A valine on one of the target's β-strands lay at the centre of this site, with three hydrophobic side chains of the starting binder gathered around it. The target was a DUF11 domain-containing protein from Deinococcus, and the binder a 66-residue miniprotein. All structures and effects described here came from computational models and were not checked by experiment.

Target sequence: MLRSVALTLLCSFAALAEAPAVRVELSSMLVERDPKTQREVLKPPQAVRPGDVMLWTAKVINSSKADAQSVRLTIPVPKQTKYLAGTASILVLNSVKVIPQFSFDGGQHFATEPLKKRVLVYEGNRQVEKEVVVSPSEYTHIQWILPKLAAQSQVEATVRTQVR

Starting binder: MKAEIEPIEAENLGGYIRVFQIDDKVYIMKSPDVQLILIVIESDGSTYYFFQREGKILVLRVKFKD

In silico complex, binder last:
């Protein structure tokens, strides 16, 4: 239909005037270091190997004339990778910093670092509950909560992961 | 209270996302390969859910009517 009849779909977009003008683009690139210059080079992802570093970029674009409220952006950490500590960007919106939050339980709960969990360990014959710091390698999701995204603006969040 | 549930920017949800309403709550069930990327609340009371599956974005709008 669209191929033969992209219809020059000019009117289609007009018919969607009530659709959201907010969109999200999530992409990834392979990060390599040029051994001669020591600079990082971004390349399209191809066959990846253990140890390769991926850069994930999420853009939220508000093309409408109205502010978008309560914007919640989430980047999942692919299971075959691990989050590289310190690489989740801090967003700045109108002089307000938005600090990333993290989940280690599949996106059910989010918190700012350091994340902690309670584990049961044995001390002799007793079970004792201890609180331990969660390793960034256990994170499953990264989230930014923006109170609003201004009309005709966009924001970009980045994070790096490493192939296990 | 009845919710309007409308797929947007998707050929259809393809059985990958199922949405239903019980009482005043809307429930969204998704296949494991579907990831929720963005939630936006617009001034008209609509909540938009952006999901990604195999590189494609699927958009769902939910709005409760008065």
């Amino acid at each position: 239909m669209l191929r033969s009849v992209a219809l020059t779909l000019l009117c289609s977009f007009a018919a969607l005037a009530e659709a959201p003008a907010v969109r999200v683009e999530l992409s990834s690139m392979l990060v390599e270091r040029d051994p001669k210059t020591q600079r990082e080079v971004l390349k399209p992802p191809q066959a990846v190997r253990p140890g390769d570093v991926m850069l994930w970029t999420a853009k939220v674009i508000n093309s409408s004339k109205a502010d978008a409220q309560s914007v919640r952006l989430t980047i999942p950490v692919p299971k075959q990778t691990k989050y590289l500590a310190g690489t989740a960007s801090i967003l700045v919106l109108n002089s307000v910093k938005v600090i990333p939050q993290f989940s280690f339980d599949g996106g059910q709960h989010f918190a700012t670092e350091p994340l902690k969990k309670r584990v049961l360990v044995y001390e002799g014959n007793r079970q004792v509950e201890k609180e331990v710091v969660v390793s960034p390698s256990e994170y499953t999701h990264i989230q930014w909560i923006l109170p609003k995204l201004a009309a005709q603006s966009q924001v970009e969040a980045t994070v790096r992961t490493q192939v296990r | 209270m009845k919710a309007e549930i409308e797929p947007i920017e998707a050929e259809n949800l393809g059985g990958y996302i199922r949405v239903f309403q019980i009482d005043d709550k809307v429930y969204i069930m998704k296949s494991p390969d579907v990831q929720l990327i963005l939630i936006v609340i617009e001034s008209d009371g609509s909540t938009y859910y952006f999901f990604q599956r195999e590189g494609k974005i699927l958009v769902l709008r939910v709005k409760f009517k008065d």

That valine was the target's V24, touched by binder residues I37, L38 and F50. The binder's fourth strand ran alongside a target strand, with backbone hydrogen bonds from binder I37, I39 and I41 to target T74, R72 and Q69, respectively. Each mutant was compared with the parent sequence, meaning the best design up to that point.

## Mutant 1: A10P+L13I+I41P

A10P+L13I+I41P was predicted to bind more tightly and became the parent sequence. Binder loop positions 10 and 13 had no steady target contact before or after. On the fourth strand, P41 still rested against target S70 but lacked the backbone hydrogen bond to Q69. Elsewhere, binder E9 gained a salt bridge with target R23, and binder L38 reached target V71. Proline restricts backbone motion and may have steadied the binder, but no single change could be credited.

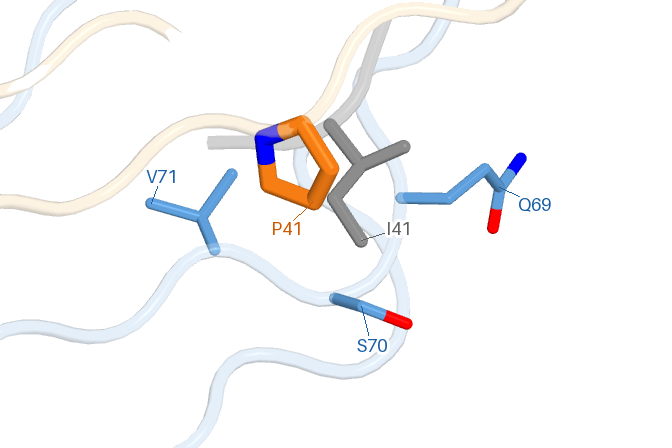
I41P beside target Q69, S70 and V71, with the old side chain in gray, the new one in orange and target residues in blue. The close-ups each come from a single predicted structure, whose polar contacts are dashed; the text counts only contacts that most of the models share.

## Mutant 2: E6I+L38M+P41F

With E6I+L38M+P41F, predicted affinity fell sharply, and the parent sequence stayed. The model no longer placed the binder with confidence. Binder E6 had made no steady contact, whereas L38 had nestled among target V24, V60, V71 and L73, and P41 had touched S70. A more flexible methionine or a bulky phenylalanine could each have disturbed the fourth strand's fit.

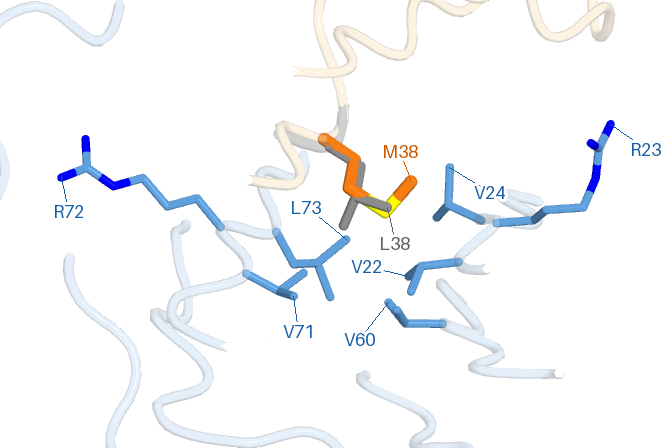
L38M laid onto the parent's pose, near target V24, V60, V71 and L73.

## Mutant 3: Q52F

Q52F was predicted to strengthen binding and was carried forward. On the binder's fifth strand, both the glutamine and the phenylalanine lay against target L26. The partner was the same, so the gain probably came from chemistry: an aromatic ring offers a leucine more nonpolar surface than a polar amide does.

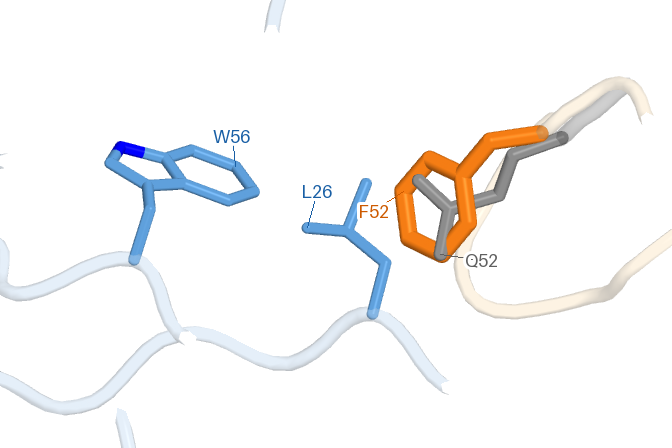
Q52F with target L26 and W56.

## Mutant 4: E9L+V40I

E9L+V40I was expected to hurt badly and was dropped. No reliable binding arrangement emerged. Binder E9, in a loop, no longer had a steady target contact in the parent sequence, while V40 sat against target V22 and V71. Isoleucine's extra carbon may have crowded that spot, though the lost charge at position 9 could also have mattered.

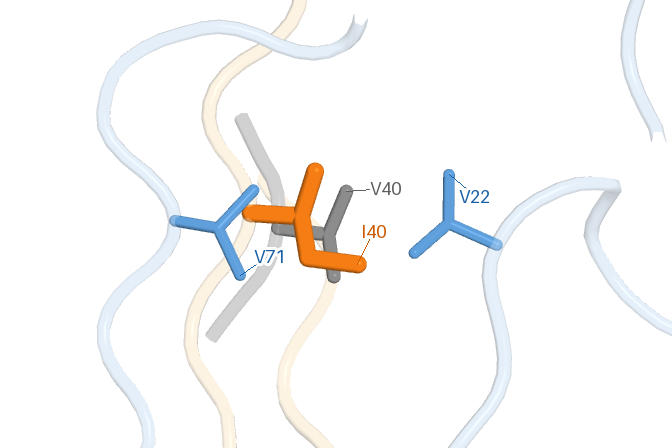
V40I next to target V22 and V71.

## Mutant 5: I22E+P32E+F52Q

I22E+P32E+F52Q was predicted to bind far more weakly and was not kept. The binder's placement became uncertain. F52Q removed the ring from target L26, but glutamine there had supported a complex earlier. Binder I22 and P32 had no steady target contacts, so their replacement by glutamates may have acted through the binder's own fold.

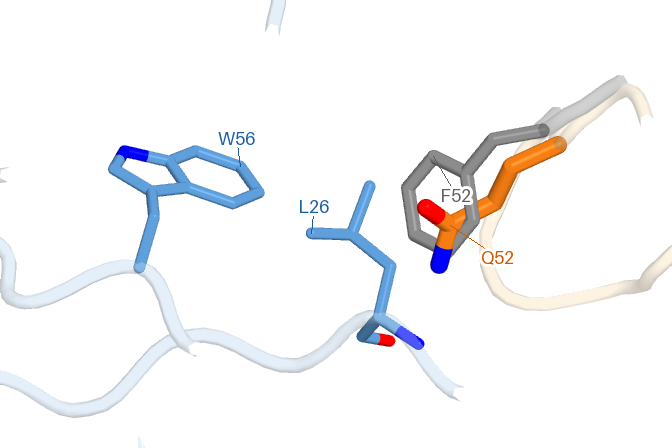
F52Q laid onto the parent's pose, with target L26 and W56.

## Mutant 6: I37L

Predicted affinity fell with I37L, so isoleucine stayed. Both residues touched target V24 and L26 and kept the backbone hydrogen bond with T74, leaving the loss unexplained by contacts alone. Isoleucine branches at its β-carbon, a shape that favors β-strands, and it may have supported the strand pairing better.

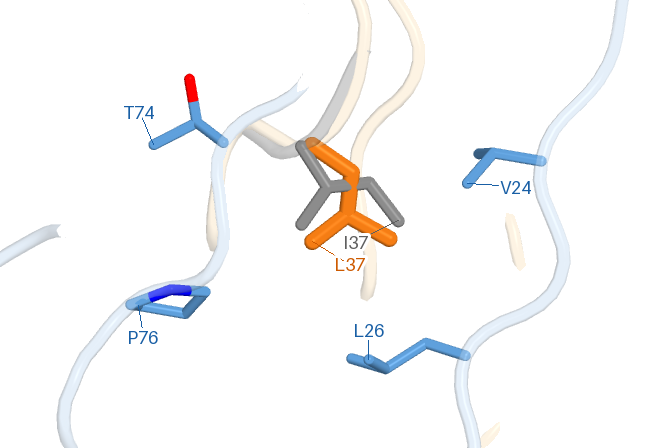
I37L among target V24, L26, T74 and P76.

## Mutant 7: L38F+F52V

L38F+F52V was predicted to weaken binding greatly and was discarded. The model found no convincing complex. Binder L38 had been surrounded by target R23, V24, V60, V71 and L73, where a rigid ring may not have fitted. At position 52, valine may have been too short to cover target L26.

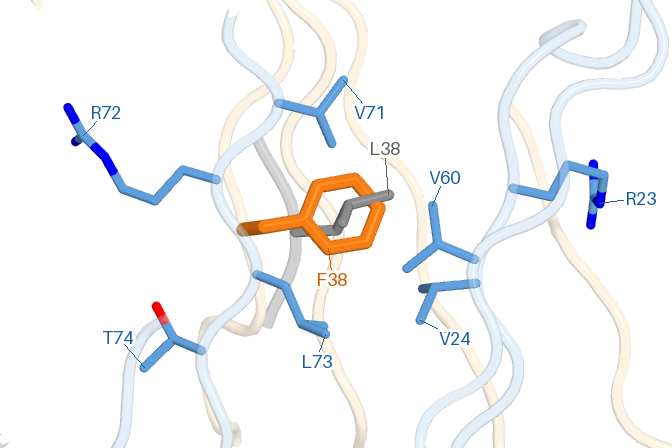
L38F laid onto the parent's pose, near target R23, V24, V60, V71 and L73.

## Mutant 8: L38K+F50L

For L38K+F50L, predicted affinity dropped steeply, and the parent sequence was retained. Again the binder had no dependable position. Lysine brought a charge to the largely hydrophobic pocket around binder L38, where burying it would probably be costly. F50L also removed the ring that had spanned target P20, R23 and V24, so the effects could not be separated.

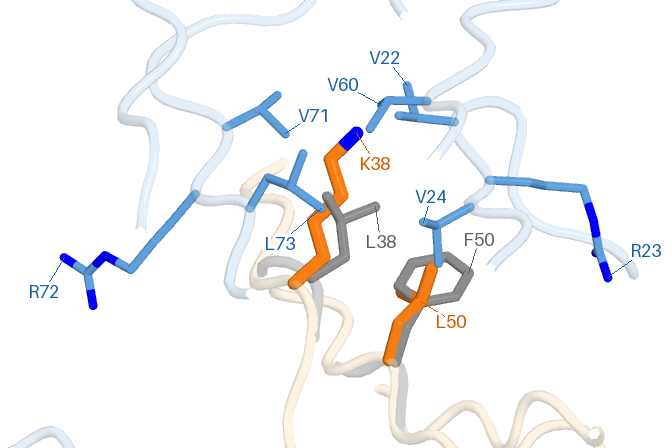
L38K+F50L laid onto the parent's pose, near target R23, V24, V60 and L73.

## Mutant 9: F50N+I57Q

F50N+I57Q was expected to hurt severely and was set aside. It yielded no trustworthy docked structure. Binder F50 had covered target P20, R23 and V24, while I57, on the sixth strand, had only grazed V24. Both replacements were polar and plausibly stripped hydrophobic cover from that valine.

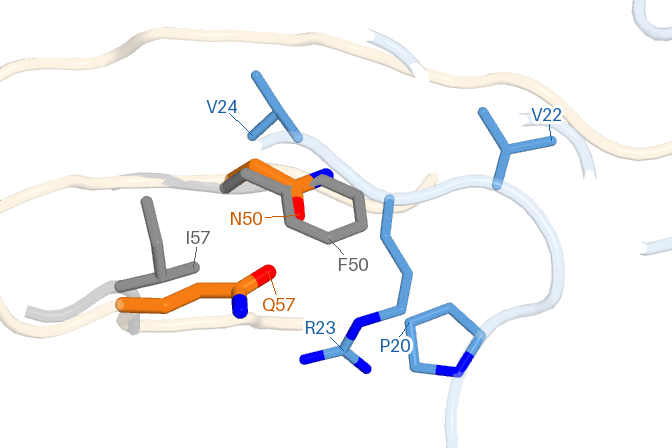
F50N+I57Q laid onto the parent's pose, with target P20, V22, R23 and V24.

## Mutant 10: I8V+F52Q

I8V+F52Q was predicted to bind much more weakly and was not carried forward. The model could not settle on a complex. Binder I8, on the first strand, had only brushed target E18 and P20, and F52Q again took the ring off target L26. Yet this sequence differed from mutant 1 by just one carbon atom at position 8, and the contacts did not explain so large a loss.

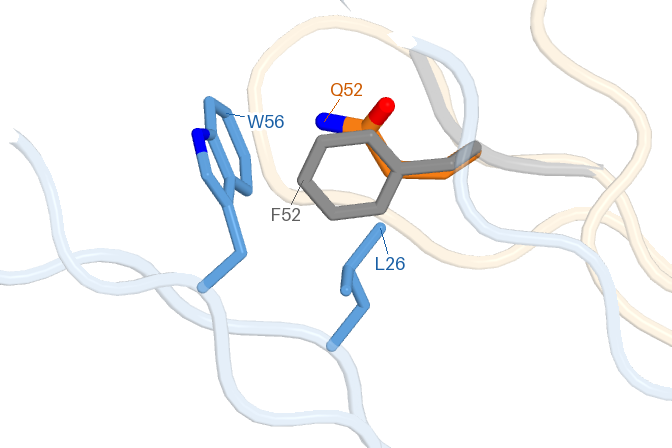
F52Q laid onto the parent's pose, beside target L26 and W56.

## Mutant 11: V59L

V59L was predicted to weaken binding, so valine remained. On the binder's sixth strand, leucine made fuller contact with target P20, which valine had hardly reached. More contact was evidently not enough. As at position 37, giving up a β-branched residue in a strand may have carried a cost.

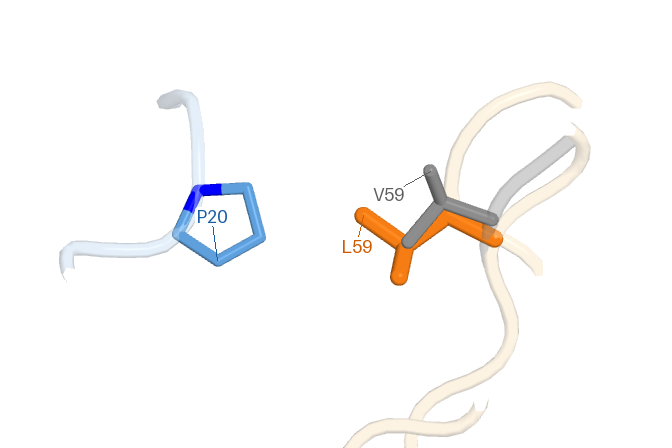
V59L beside target P20.

## Mutant 12: E9Y+F52L

Predicted affinity fell a long way with E9Y+F52L, and the parent sequence stood. The binder shifted on the target. Its Y9, like E9, made no steady contact, L52 only skimmed target L26, and I37 lost its own contact with L26. This suggested that the ring at 52 helped hold that end of the interface, although the tyrosine may have contributed to the loss.

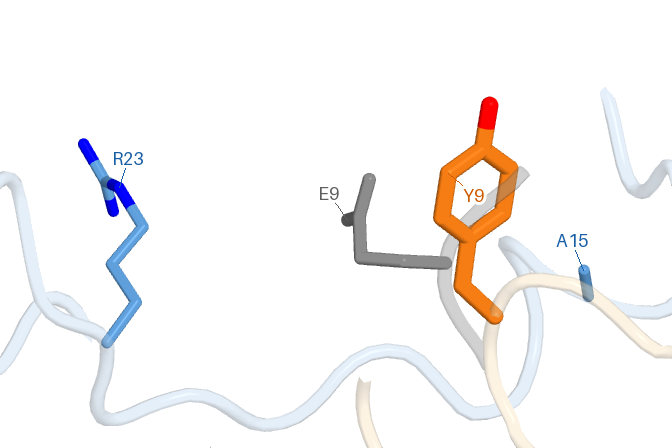
E9Y with target A15 and R23.

## Mutant 13: I37W

I37W was expected to hurt greatly and was rejected. The binder could no longer be docked with confidence. Its I37 had touched target V24 and L26 while bonding to the T74 backbone. Tryptophan was probably too bulky to fit while the strands stayed paired.

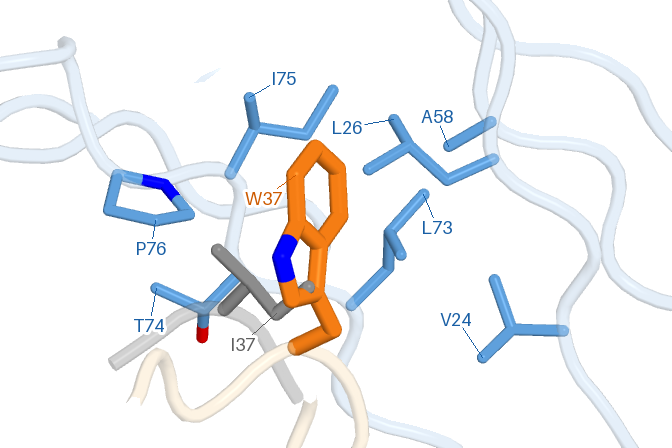
I37W among target V24, L26, L73, T74 and P76.

## Mutant 14: I8E+E42F

I8E+E42F was predicted to bind more tightly and became the parent sequence. Binder E8 gave up isoleucine's faint contacts with target E18 and P20. On the fourth strand, where E42 had no steady partner, F42 lay against target V22, A66, D67 and A68.

Binder Q35 also gained a hydrogen bond to target H141, and binder P41 gained contact with V71 and a backbone hydrogen bond with Q69. Meanwhile, binder L38 lost target V71, and binder Y48 and F50 lost P20. The new aromatic packing was a plausible source of the gain, but it was not tested alone.

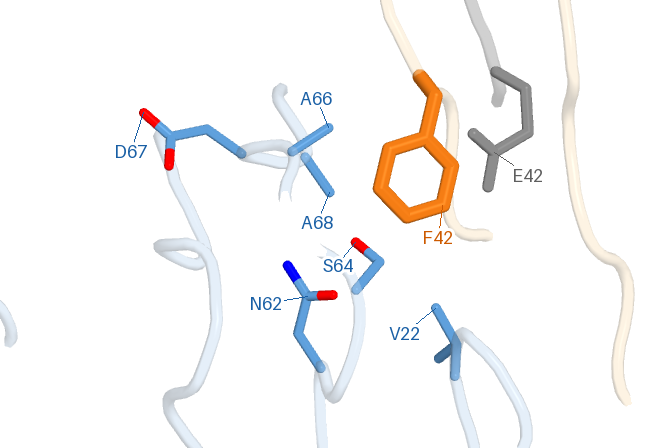
E42F with target V22, A66, D67 and A68.

## Mutant 15: I39D+V40I

I39D+V40I was predicted to weaken binding and was dropped. The binder shifted, though D39 kept both the packing and the backbone hydrogen bond with target R72. Despite the opposite charges, no salt bridge appeared. Binder I40 retained target V22 and V71 and added A68, so isoleucine could be accommodated in this background. Aspartate's poor strand preference or the extra bulk at 40 may have been responsible.

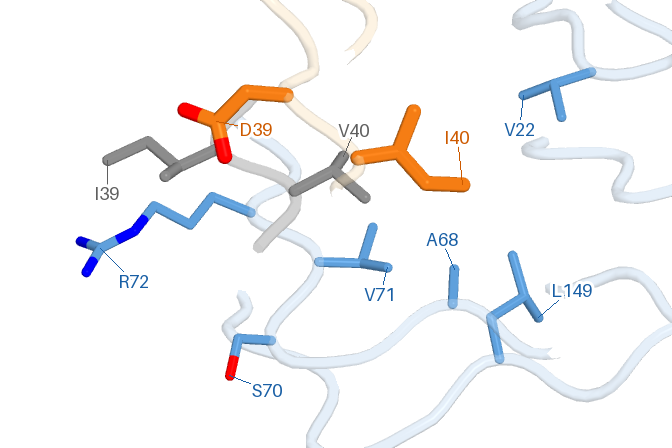
I39D+V40I near target V22, A68, V71 and R72.

## Mutant 16: P7V+Y48D

With P7V+Y48D, predicted affinity rose, and both changes were kept. The binder again shifted. On its first strand, P7 had made no steady contact, but V7 packed against target F13 and formed backbone hydrogen bonds with A14 and L16. Binder I5 also engaged target F13 and A14, and binder E6 reached L16.

Position 48 stayed marginal, grazing target P20 instead of A21. Binder P41 lost target Q69 and V71, and binder F42 lost V22. Valine has the backbone NH that proline lacks, which probably helped the strand pair with the target, though Y48D may have played a part.

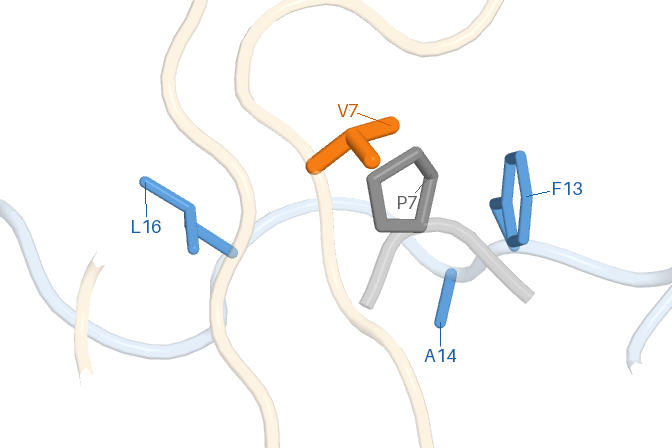
P7V with target F13, A14 and L16, the old binder laid onto the new pose.

## What the target wanted

Mutant 16 was the best design overall. It carried P7V+I8E+A10P+L13I+I41P+E42F+Y48D+Q52F and was predicted to bind far more tightly than the start, with a confidently modelled interface.

Final binder: MKAEIEVEEPENIGGYIRVFQIDDKVYIMKSPDVQLILIVPFSDGSTDYFFFREGKILVLRVKFKD

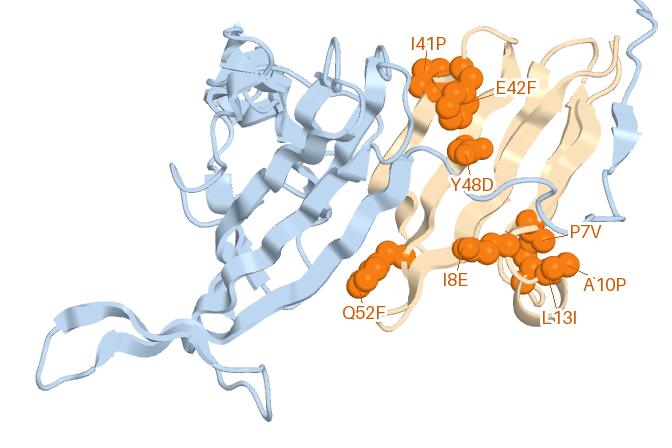
The whole final complex, with the target in pale blue, the binder in pale orange and side chains that differ from the start as orange spheres.

The predictions favored a binder that paired its fourth strand with target R72 and T74 and covered the neighboring hydrophobic surface. This meant isoleucine at binder position 37, leucine at 38 in the pocket of target V24, V60, V71 and L73, and the β-branched I39 and V40. Phenylalanine was favored at 52, against target L26, and retained at 50, over target P20, R23 and V24. The evidence was cleanest for 37 and 52, which were changed singly.

The predictions also favored a second contact region along the target's N-terminal stretch. Hydrophobic binder residues I5, V7, I13 and V19 gathered around target F13, while binder V19, Q21 and D23 hydrogen-bonded to the backbone of target L10, T8 and A6. Polar side chains suited the margins, where binder E8 formed a salt bridge with target R23 and binder Q35 bonded to H141. Binder F42 had no steady contact in the final model, so its role remained uncertain.

The choices to avoid were leucine or tryptophan at binder position 37, leucine at 59, and probably proline at 7. Every mutant that replaced L38, F50 or F52 was predicted to bind far more weakly, though always with other changes present. Overall, the predictions favored available backbone hydrogen-bonding groups and closely fitting hydrophobic side chains over added bulk.